# Side-chain choices in a minibinder for a Lon N-terminal domain protein

The target is a bacterial Lon N-terminal domain-containing protein, possibly one domain of a longer chain. Its site combines strands bearing exposed leucines with a neighboring region of helices and loops that mixes arginines and nonpolar residues.

Target sequence: MSSKRPFLSGEHSVIPLFRLGGNVFPGELLPLHIYEERYQKLLRFCLAEVPLFEEDETRDSHHFGVLLTGKNSAQWGCTVEIQAVLQRYEDGRLDILTKGIRLFELMQELPDQDFPRAHVRWGEDGGQPPKRLREVAREEFEKFLTNINVEMAVPDEAHVRAFRIGALIRLDVFERQELLNAATEKARLIKLIDFMRFRNELVLRAGPEAVKNLYSA

Starting binder, 93 residues: SARELARRFIVYLMKEMGMFTSSNYGGISELDLLSIDPERFRRAMREFVEDNAPEDFKDPRDLIRALAELFFDDEEDTEELAEGLERIADRPR

The predicted pose of the binder on its target:
Amino acid sequence: MSSKRPFLSGEHSVIPLFRLGGNVFPGELLPLHIYEERYQKLLRFCLAEVPLFEEDETRDSHHFGVLLTGKNSAQWGCTVEIQAVLQRYEDGRLDILTKGIRLFELMQELPDQDFPRAHVRWGEDGGQPPKRLREVAREEFEKFLTNINVEMAVPDEAHVRAFRIGALIRLDVFERQELLNAATEKARLIKLIDFMRFRNELVLRAGPEAVKNLYSA
Amino acid sequence: SARELARRFIVYLMKEMGMFTSSNYGGISELDLLSIDPERFRRAMREFVEDNAPEDFKDPRDLIRALAELFFDDEEDTEELAEGLERIADRPR
């Protein structure tokens, strides 16, 4: 993976926009089946290795924004980097593997004939969350893993990351969007603690089966 | 290569588990992999390797390690995930 100059918090950019009935966190893998003509064009643009306007830092190679679609349009999404094109079909469809990279806030969707584009604002690098908050989040996550009988190393509080835990506790799409919309790491950890306490309470009252659908295929 | 095979395998797994559809819920984490029923994981891996791996492919642990490498750049995290997946692949019914 080639690295580019990181965007400064609060900076604006124009990016290709992919609307999806789901969402992605930074660090998550997201496989996609691309069938709509507009999104096939989006992928051709991203894979063409041609500068959007000029060679500049605002175009990260093989990146596009993922944003949840629906009646209450999400304000925050996450970009993905294309990791591989796994299959090309004769009708133009694609199977691709992507990975979540960076948060953005939707500012304005742009009119476009070829594929959707948007003005976005990059996520702010909020202050370090308090140590006590990170400790509580770690404690609830450890309880959760114990409650579902999963053997997994738990990071110490210095390495607690909200999107990491959120990716691991099987949030539904709306809970995931709440986490994305929370803008700061502190706000995300507060939400995660509530989500984990709910799940941990549910296991106490109704047993592990109450949450088993969240972690089994 | 093992990496290319792993990229194809993770998509195969998600399709087999009903997680790779046009109406996706979201991204895939390492816990999703660790939570797959061991018998289903072993069957999926066997079928995938049989249909897709080159003739000189010998060690399914190479595929498991490459799969873990999709999630992490760090050797320590990669090794932990690979060990977890190997336990799933080796576990009896």

All structures and changes in binding described here come from computation, and none has been checked by experiment.

At the start, binder helices 1 and 4 and the loop around Ile28 face the target's strands, while helix 2 meets target Arg164, Leu168 and Arg170. Each round mutates the template, the best design so far, and is compared with it.

## The loop after helix 1

Round 1, T21E+N24A, leaves predicted binding about the same. Binder position 21 has no stable partner as Thr or Glu, and position 24 only grazes the target as Asn or Ala. Neither side chain seems to contribute much, and the template stays.

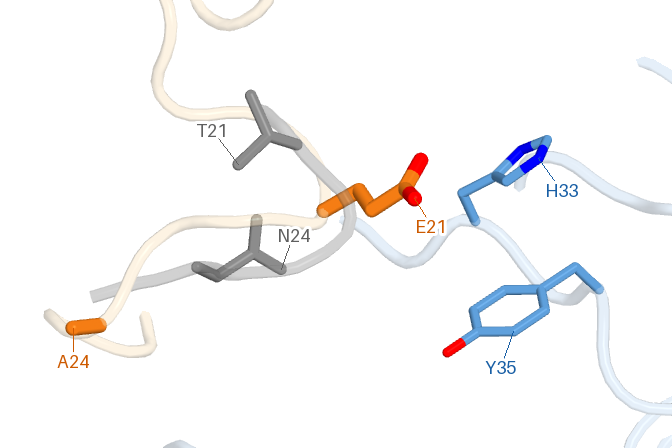
T21E+N24A near target His33 and Tyr35, with the old binder overlaid on the new pose, old side chains in gray, new ones in orange and target residues in blue. Here and below, any dashes link polar atoms that lie close in one sampled model; the discussion ignores those that don't recur across predictions.

Round 2 brings Y25R+G27T, a predicted gain that becomes the template. Binder Gly27 had a backbone hydrogen bond with target Asn23; Thr27 instead hydrogen-bonds to Glu28 and rests against it and Leu30. Threonine's hydroxyl and methyl plausibly suit this mixed surface. Binder Arg25 finds no lasting partner, where Tyr25 made only glancing contact. Elsewhere, binder Arg8 and Met14 gain contacts, while Ile28 and Ser29 lose some. Neither mutation can be credited alone.

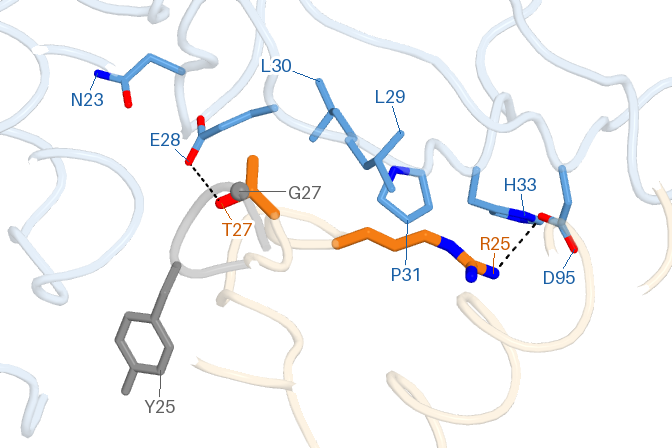
Y25R+G27T, overlaid on the new pose, among target residues including Asn23, Glu28 and Leu30.

## Around target Leu29 and Arg164

In round 3, D77N is predicted to be tolerated, with no advantage over the template. Binder Asp77 forms a salt bridge with target Arg164 that neutral Asn77 gives up. This bridge appears dispensable, perhaps because binder Glu30 also pairs with that arginine.

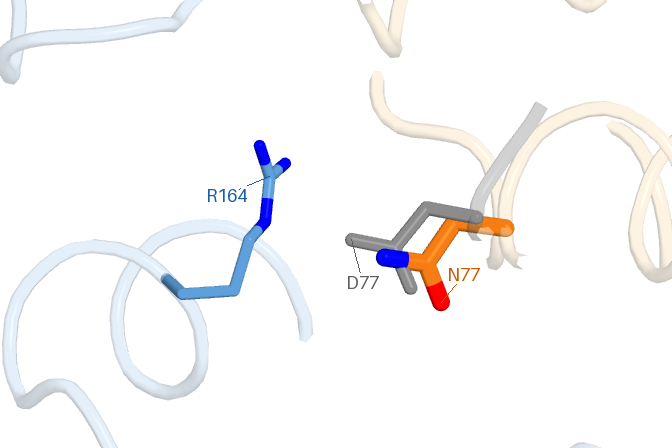
D77N beside target Arg164.

L70E, in round 4, is expected to hurt and is dropped. Binder position 70 keeps its backbone hydrogen bond to target Lys99 but loses its contact with Leu29. A carboxylate is costly to remove from water and probably makes a poor cover for this hydrophobic patch.

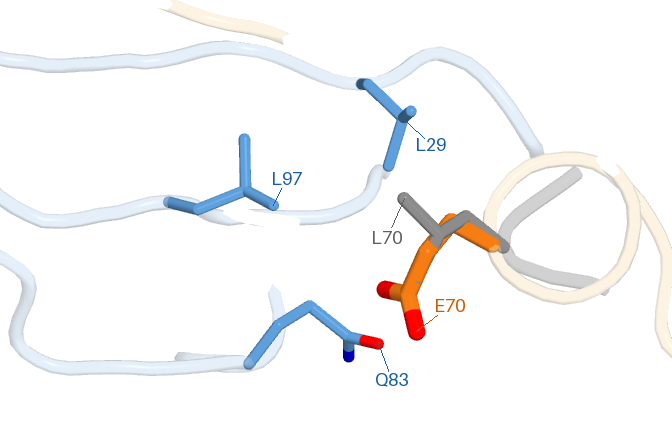
L70E with target Leu29, Gln83 and Leu97.

Round 5 tries R7E+I28E, and the predicted loss is large. In the template, binder Arg7 hydrogen-bonds to the backbone of target Gln83 and lies against Leu97, while binder Ile28 brushes Leu29. The mutant cannot be placed reliably, so its contacts are unknown. Glutamate cannot replace arginine as a hydrogen-bond donor, and either new charge may be unwelcome beside the leucines.

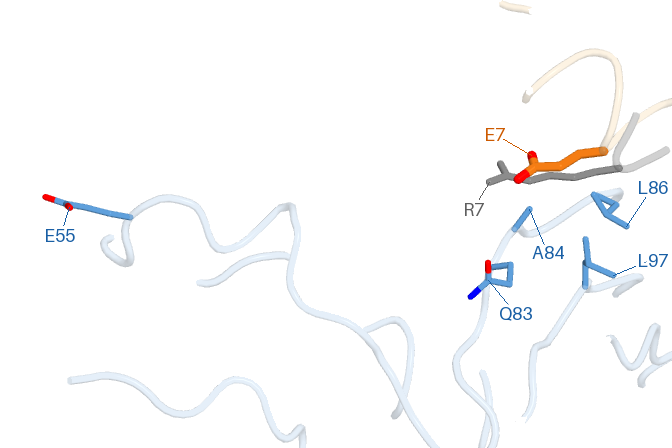
R7E among target residues including Gln83, Leu86 and Leu97.

With L34A+E80K in round 6, the design is far less likely to bind, by the model. Shortening binder Leu34 removes its contact with target Met152. Binder position 80 only skims target Ala153 before and after, though lysine brings positive charge toward the Arg164 region. Lost packing, charge reversal or both could be responsible.

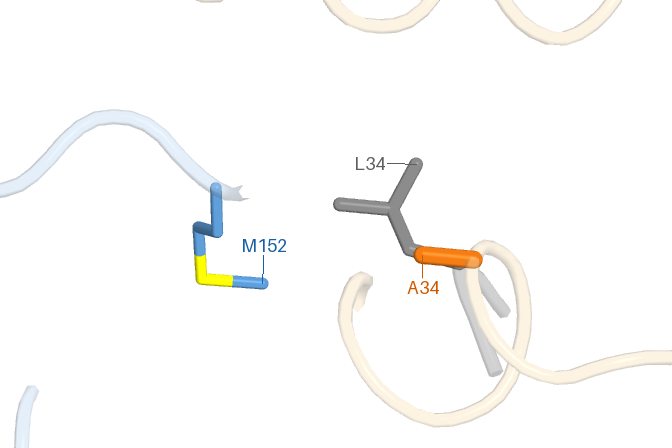
L34A beside target Met152.

Round 7, L70Y+F72Y, is predicted to be very damaging. Binder Tyr70 retains the contacts with target Leu29 and Lys99 and adds a hydrogen bond to Gln83, while binder Tyr72 lies against Arg164 as Phe72 did. However, the binder shifts: its Arg7 leaves target Leu97 and its Arg8 leaves Leu86. The extra bulk may disturb the overall fit, so added local contacts need not mean a better design.

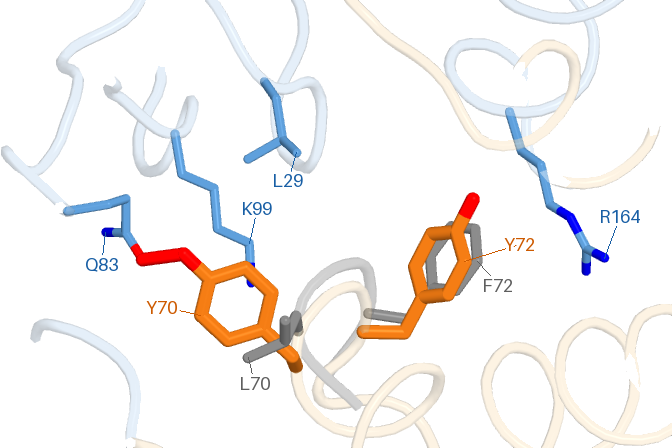
L70Y+F72Y, overlaid on the new pose, with target Leu29, Gln83, Lys99 and Arg164.

S22M+F71L gives a predicted loss in round 8. Binder Met22 reaches target His33, where Ser22 had no regular partner, and binder Leu71 still meets Leu29, as Phe71 did. Binder Arg25 gains contact with target Leu20, while Arg8 stops resting on Leu86. This round alone cannot separate the two mutations.

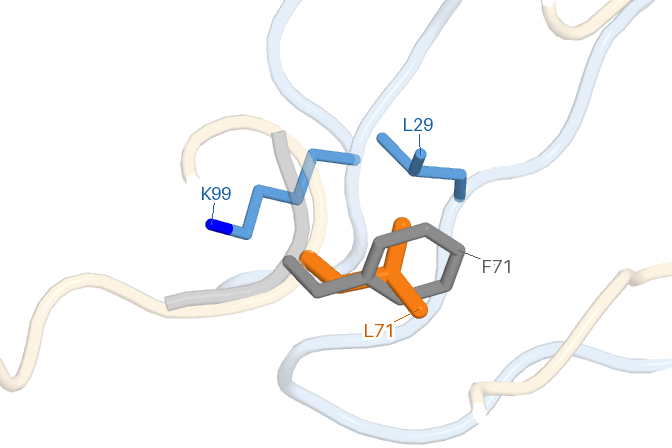
F71L, from the pair S22M+F71L, with target Leu29 and Lys99.

Round 9 isolates F71L, which is expected to hurt by itself. The contact with target Leu29 persists, and binder Asp73 even gains a salt bridge to Lys99, so the contacts do not explain the result. Phenylalanine's broad ring may fill the space, or support the binder's fold, better than leucine does.

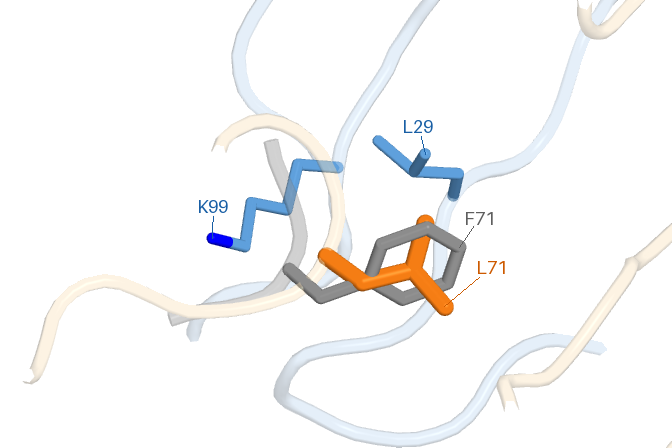
F71L alone, with target Leu29 and Lys99.

For R25K+F71G in round 10, a large loss is predicted. No dependable bound arrangement emerges. Binder Arg25 had no firm contact, and lysine keeps its charge. Gly71 is the likelier cause, since it removes the ring covering target Leu29 and can destabilize a helix, but it is not tested alone. The template remains that of round 2.

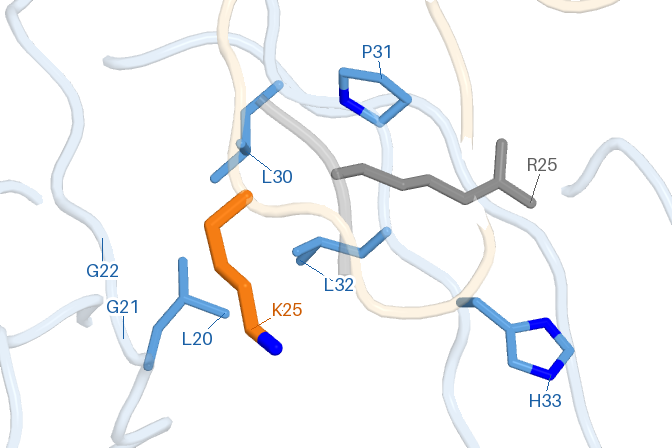
R25K near target residues including Leu20, Gly22 and His33.

## Helix 2 and the loop leading into it

Round 11 introduces L31A+S35D, which is expected to help and is carried forward. Binder Leu31 touched target Leu145, Ile148, Val150, Met152 and Leu168. Of these, Ala31 keeps only Leu168, but its backbone now hydrogen-bonds to Arg170. Binder Asp35 forms a salt bridge with the same arginine, where Ser35 merely grazed Val150.

The binder also shifts, bringing its Ile10 onto target Leu29. The smaller residue may let helix 2 settle where the new charge pair can form, although the two effects are not separated.

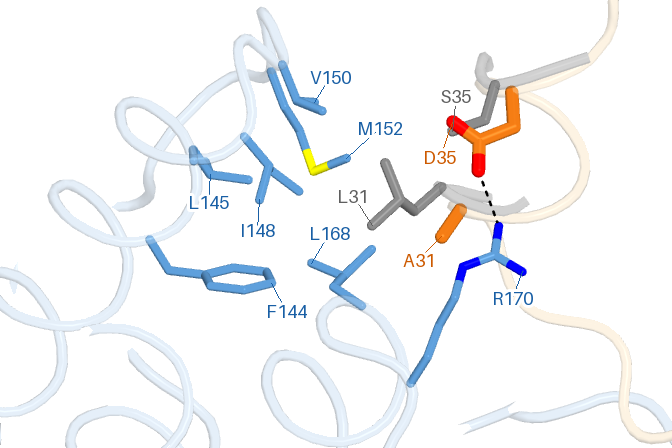
L31A+S35D with target residues including Val150, Met152, Leu168 and Arg170.

E30K, in round 12, makes binding far less likely, by the model. Binder Glu30 lies against target Arg164 and Leu168 and forms a salt bridge with the arginine; with Lys30, the complex has no trustworthy geometry. Turning attraction into repulsion is the natural explanation, though a charge reversal does not reveal what a neutral residue would cost.

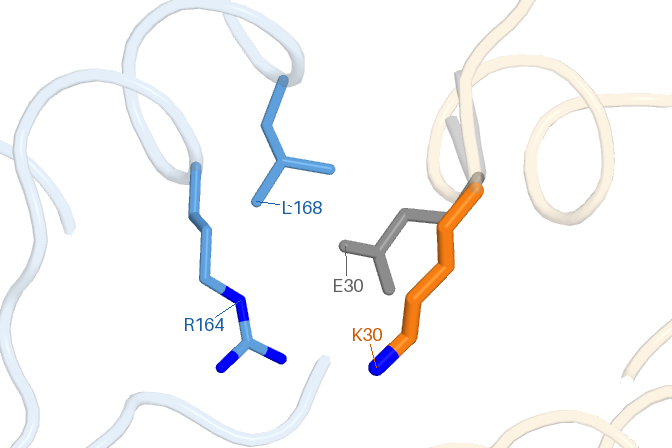
E30K with target Arg164 and Leu168.

Round 13 tests G26M+T27D, and the pair is predicted to be strongly damaging. In the template, binder Gly26 lightly touches target Leu29, Leu30 and Pro31, and binder Thr27 nestles against Val24 and Glu28. The mutant's placement is too uncertain to interpret. Methionine may crowd the loop or restrict its backbone, and aspartate may repel target Glu28.

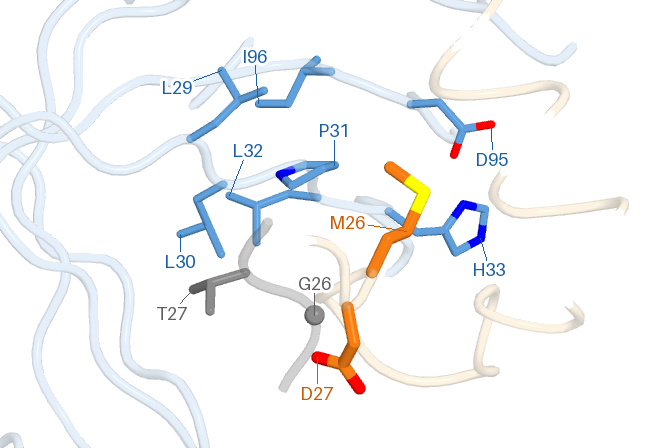
G26M+T27D near target residues including Leu29, Leu30 and Pro31.

In round 14, I10V+A31L produces a large predicted loss. Binder position 10 trades target Leu29 for Leu97. The restored Leu31 touches target Leu168 but lacks alanine's backbone hydrogen bond to Arg170, and the binder moves without recovering that leucine's earlier hydrophobic contacts. This fits a preference for a small residue at 31 once Asp35 is present, but Val10 may share the blame.

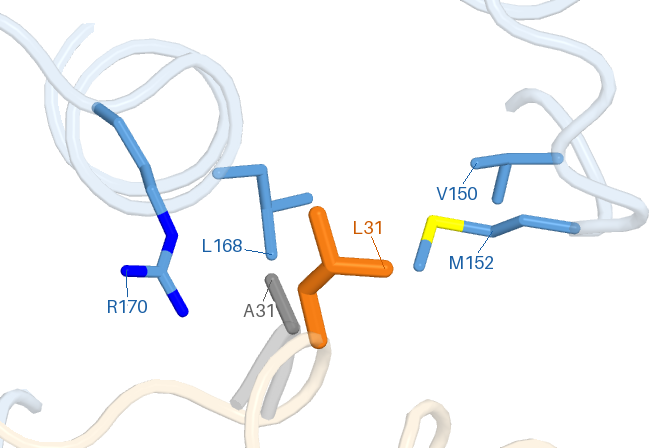
A31L with target Val150, Met152, Leu168 and Arg170.

## Helix 5 and the target loop around Pro155

E76Y, in round 15, is predicted to be advantageous and joins the template. Binder Glu76 had no persistent contact, whereas Tyr76 lies against target Pro155 and His159 and hydrogen-bonds to the backbone of Asp156. Aromatic rings pair well with proline and histidine, which probably underlies the gain. Binder Ala31, Asp35 and Glu80 also pick up contacts with target Tyr215, Ala217 and Arg164, respectively.

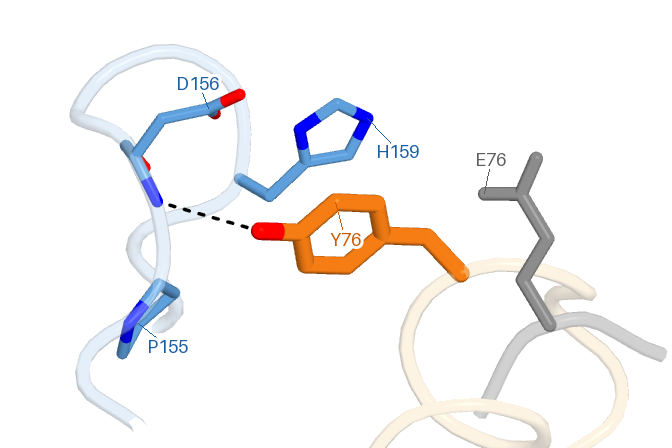
E76Y with target Pro155, Asp156 and His159.

Round 16, M14I+E80L, is neutral in the prediction, so the template stays. Binder Ile14 loses methionine's contact with target Pro31 and only brushes Leu97. Binder Leu80 gives up the salt bridge to target Arg164 but keeps Pro155 and adds Ala153. Either the lost contacts matter little or the new nonpolar contact offsets them.

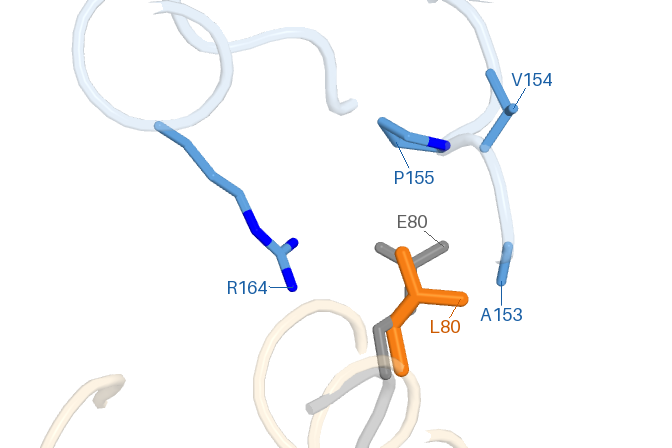
E80L with target Ala153, Val154, Pro155 and Arg164.

Round 17 applies Y76D+E80S, which is expected to hurt and is not kept. Binder Asp76 touches and hydrogen-bonds to target His159 but loses Pro155 and Asp156. Binder Ser80 also leaves Pro155 and replaces the Arg164 salt bridge with a hydrogen bond. Contacts from helix 2 to target Tyr215 and Ser216 are lost too. Uncovering the proline may be the cost, since the tolerated mutant in round 16 keeps it covered.

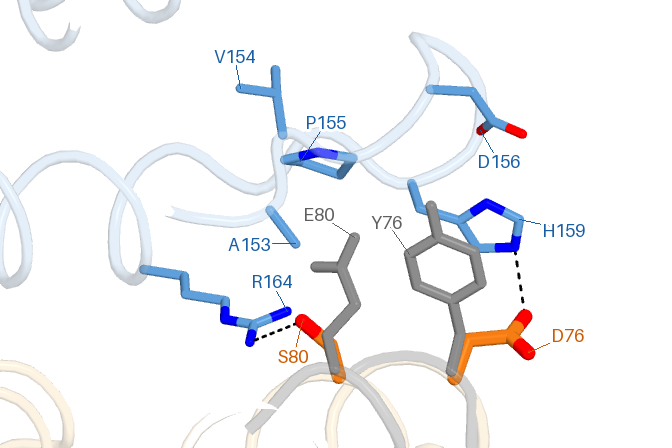
Y76D+E80S with target residues including Pro155, His159 and Arg164.

## The whole interface

The best design is the template from round 15, carrying Y25R+G27T+L31A+S35D+E76Y. By the model, it is far more likely to bind than the starting design, and its interface is predicted with confidence.

Final sequence: SARELARRFIVYLMKEMGMFTSSNRGTISEADLLDIDPERFRRAMREFVEDNAPEDFKDPRDLIRALAELFFDDEYDTEELAEGLERIADRPR

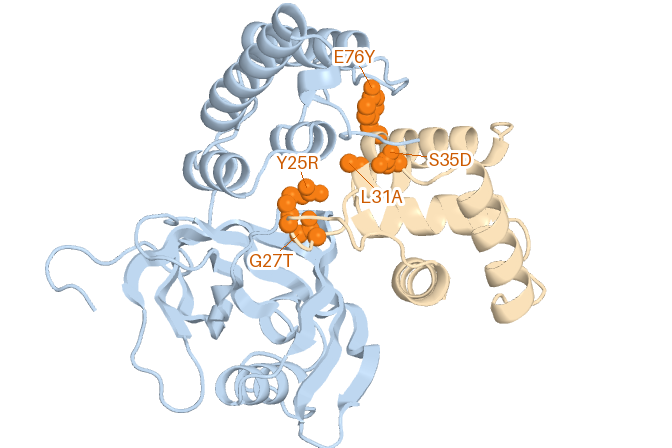
The final complex, with the target pale blue, the binder pale orange and side chains that differ from the start as orange spheres.

Over the target's strands, the predictions favor hydrophobic cover: binder Ile10 and Phe71 on target Leu29, and binder Val11 on Leu86. Phenylalanine is preferred to leucine at binder position 71, and leucine to glutamate at 70, although Leu70 retains only its backbone hydrogen bond in the final complex. In the binder's loop, the favored design has Gly26, Thr27 against target Val24 and Glu28, and Ile28 paired with the backbone of Leu29.

Facing the target's arginines, the predictions favor acidic residues on helix 2: Glu30 for target Arg164, and Asp32 and Asp35 for Arg170, together with a small Ala31. On helix 5, they favor aromatic Tyr76 against target Pro155 and His159, while the salt bridges from binder Asp77 and Glu80 each appear replaceable.

The clearest things to avoid are a positive charge at binder position 30, an acid at 70 and loss of the ring at 71. With less certainty, because the mutations come in pairs, the predictions also disfavor acids at 7, 27 and 28, extra bulk at 26, 31, 70 and 72, shorter side chains at 10 and 34, and lysine at 80.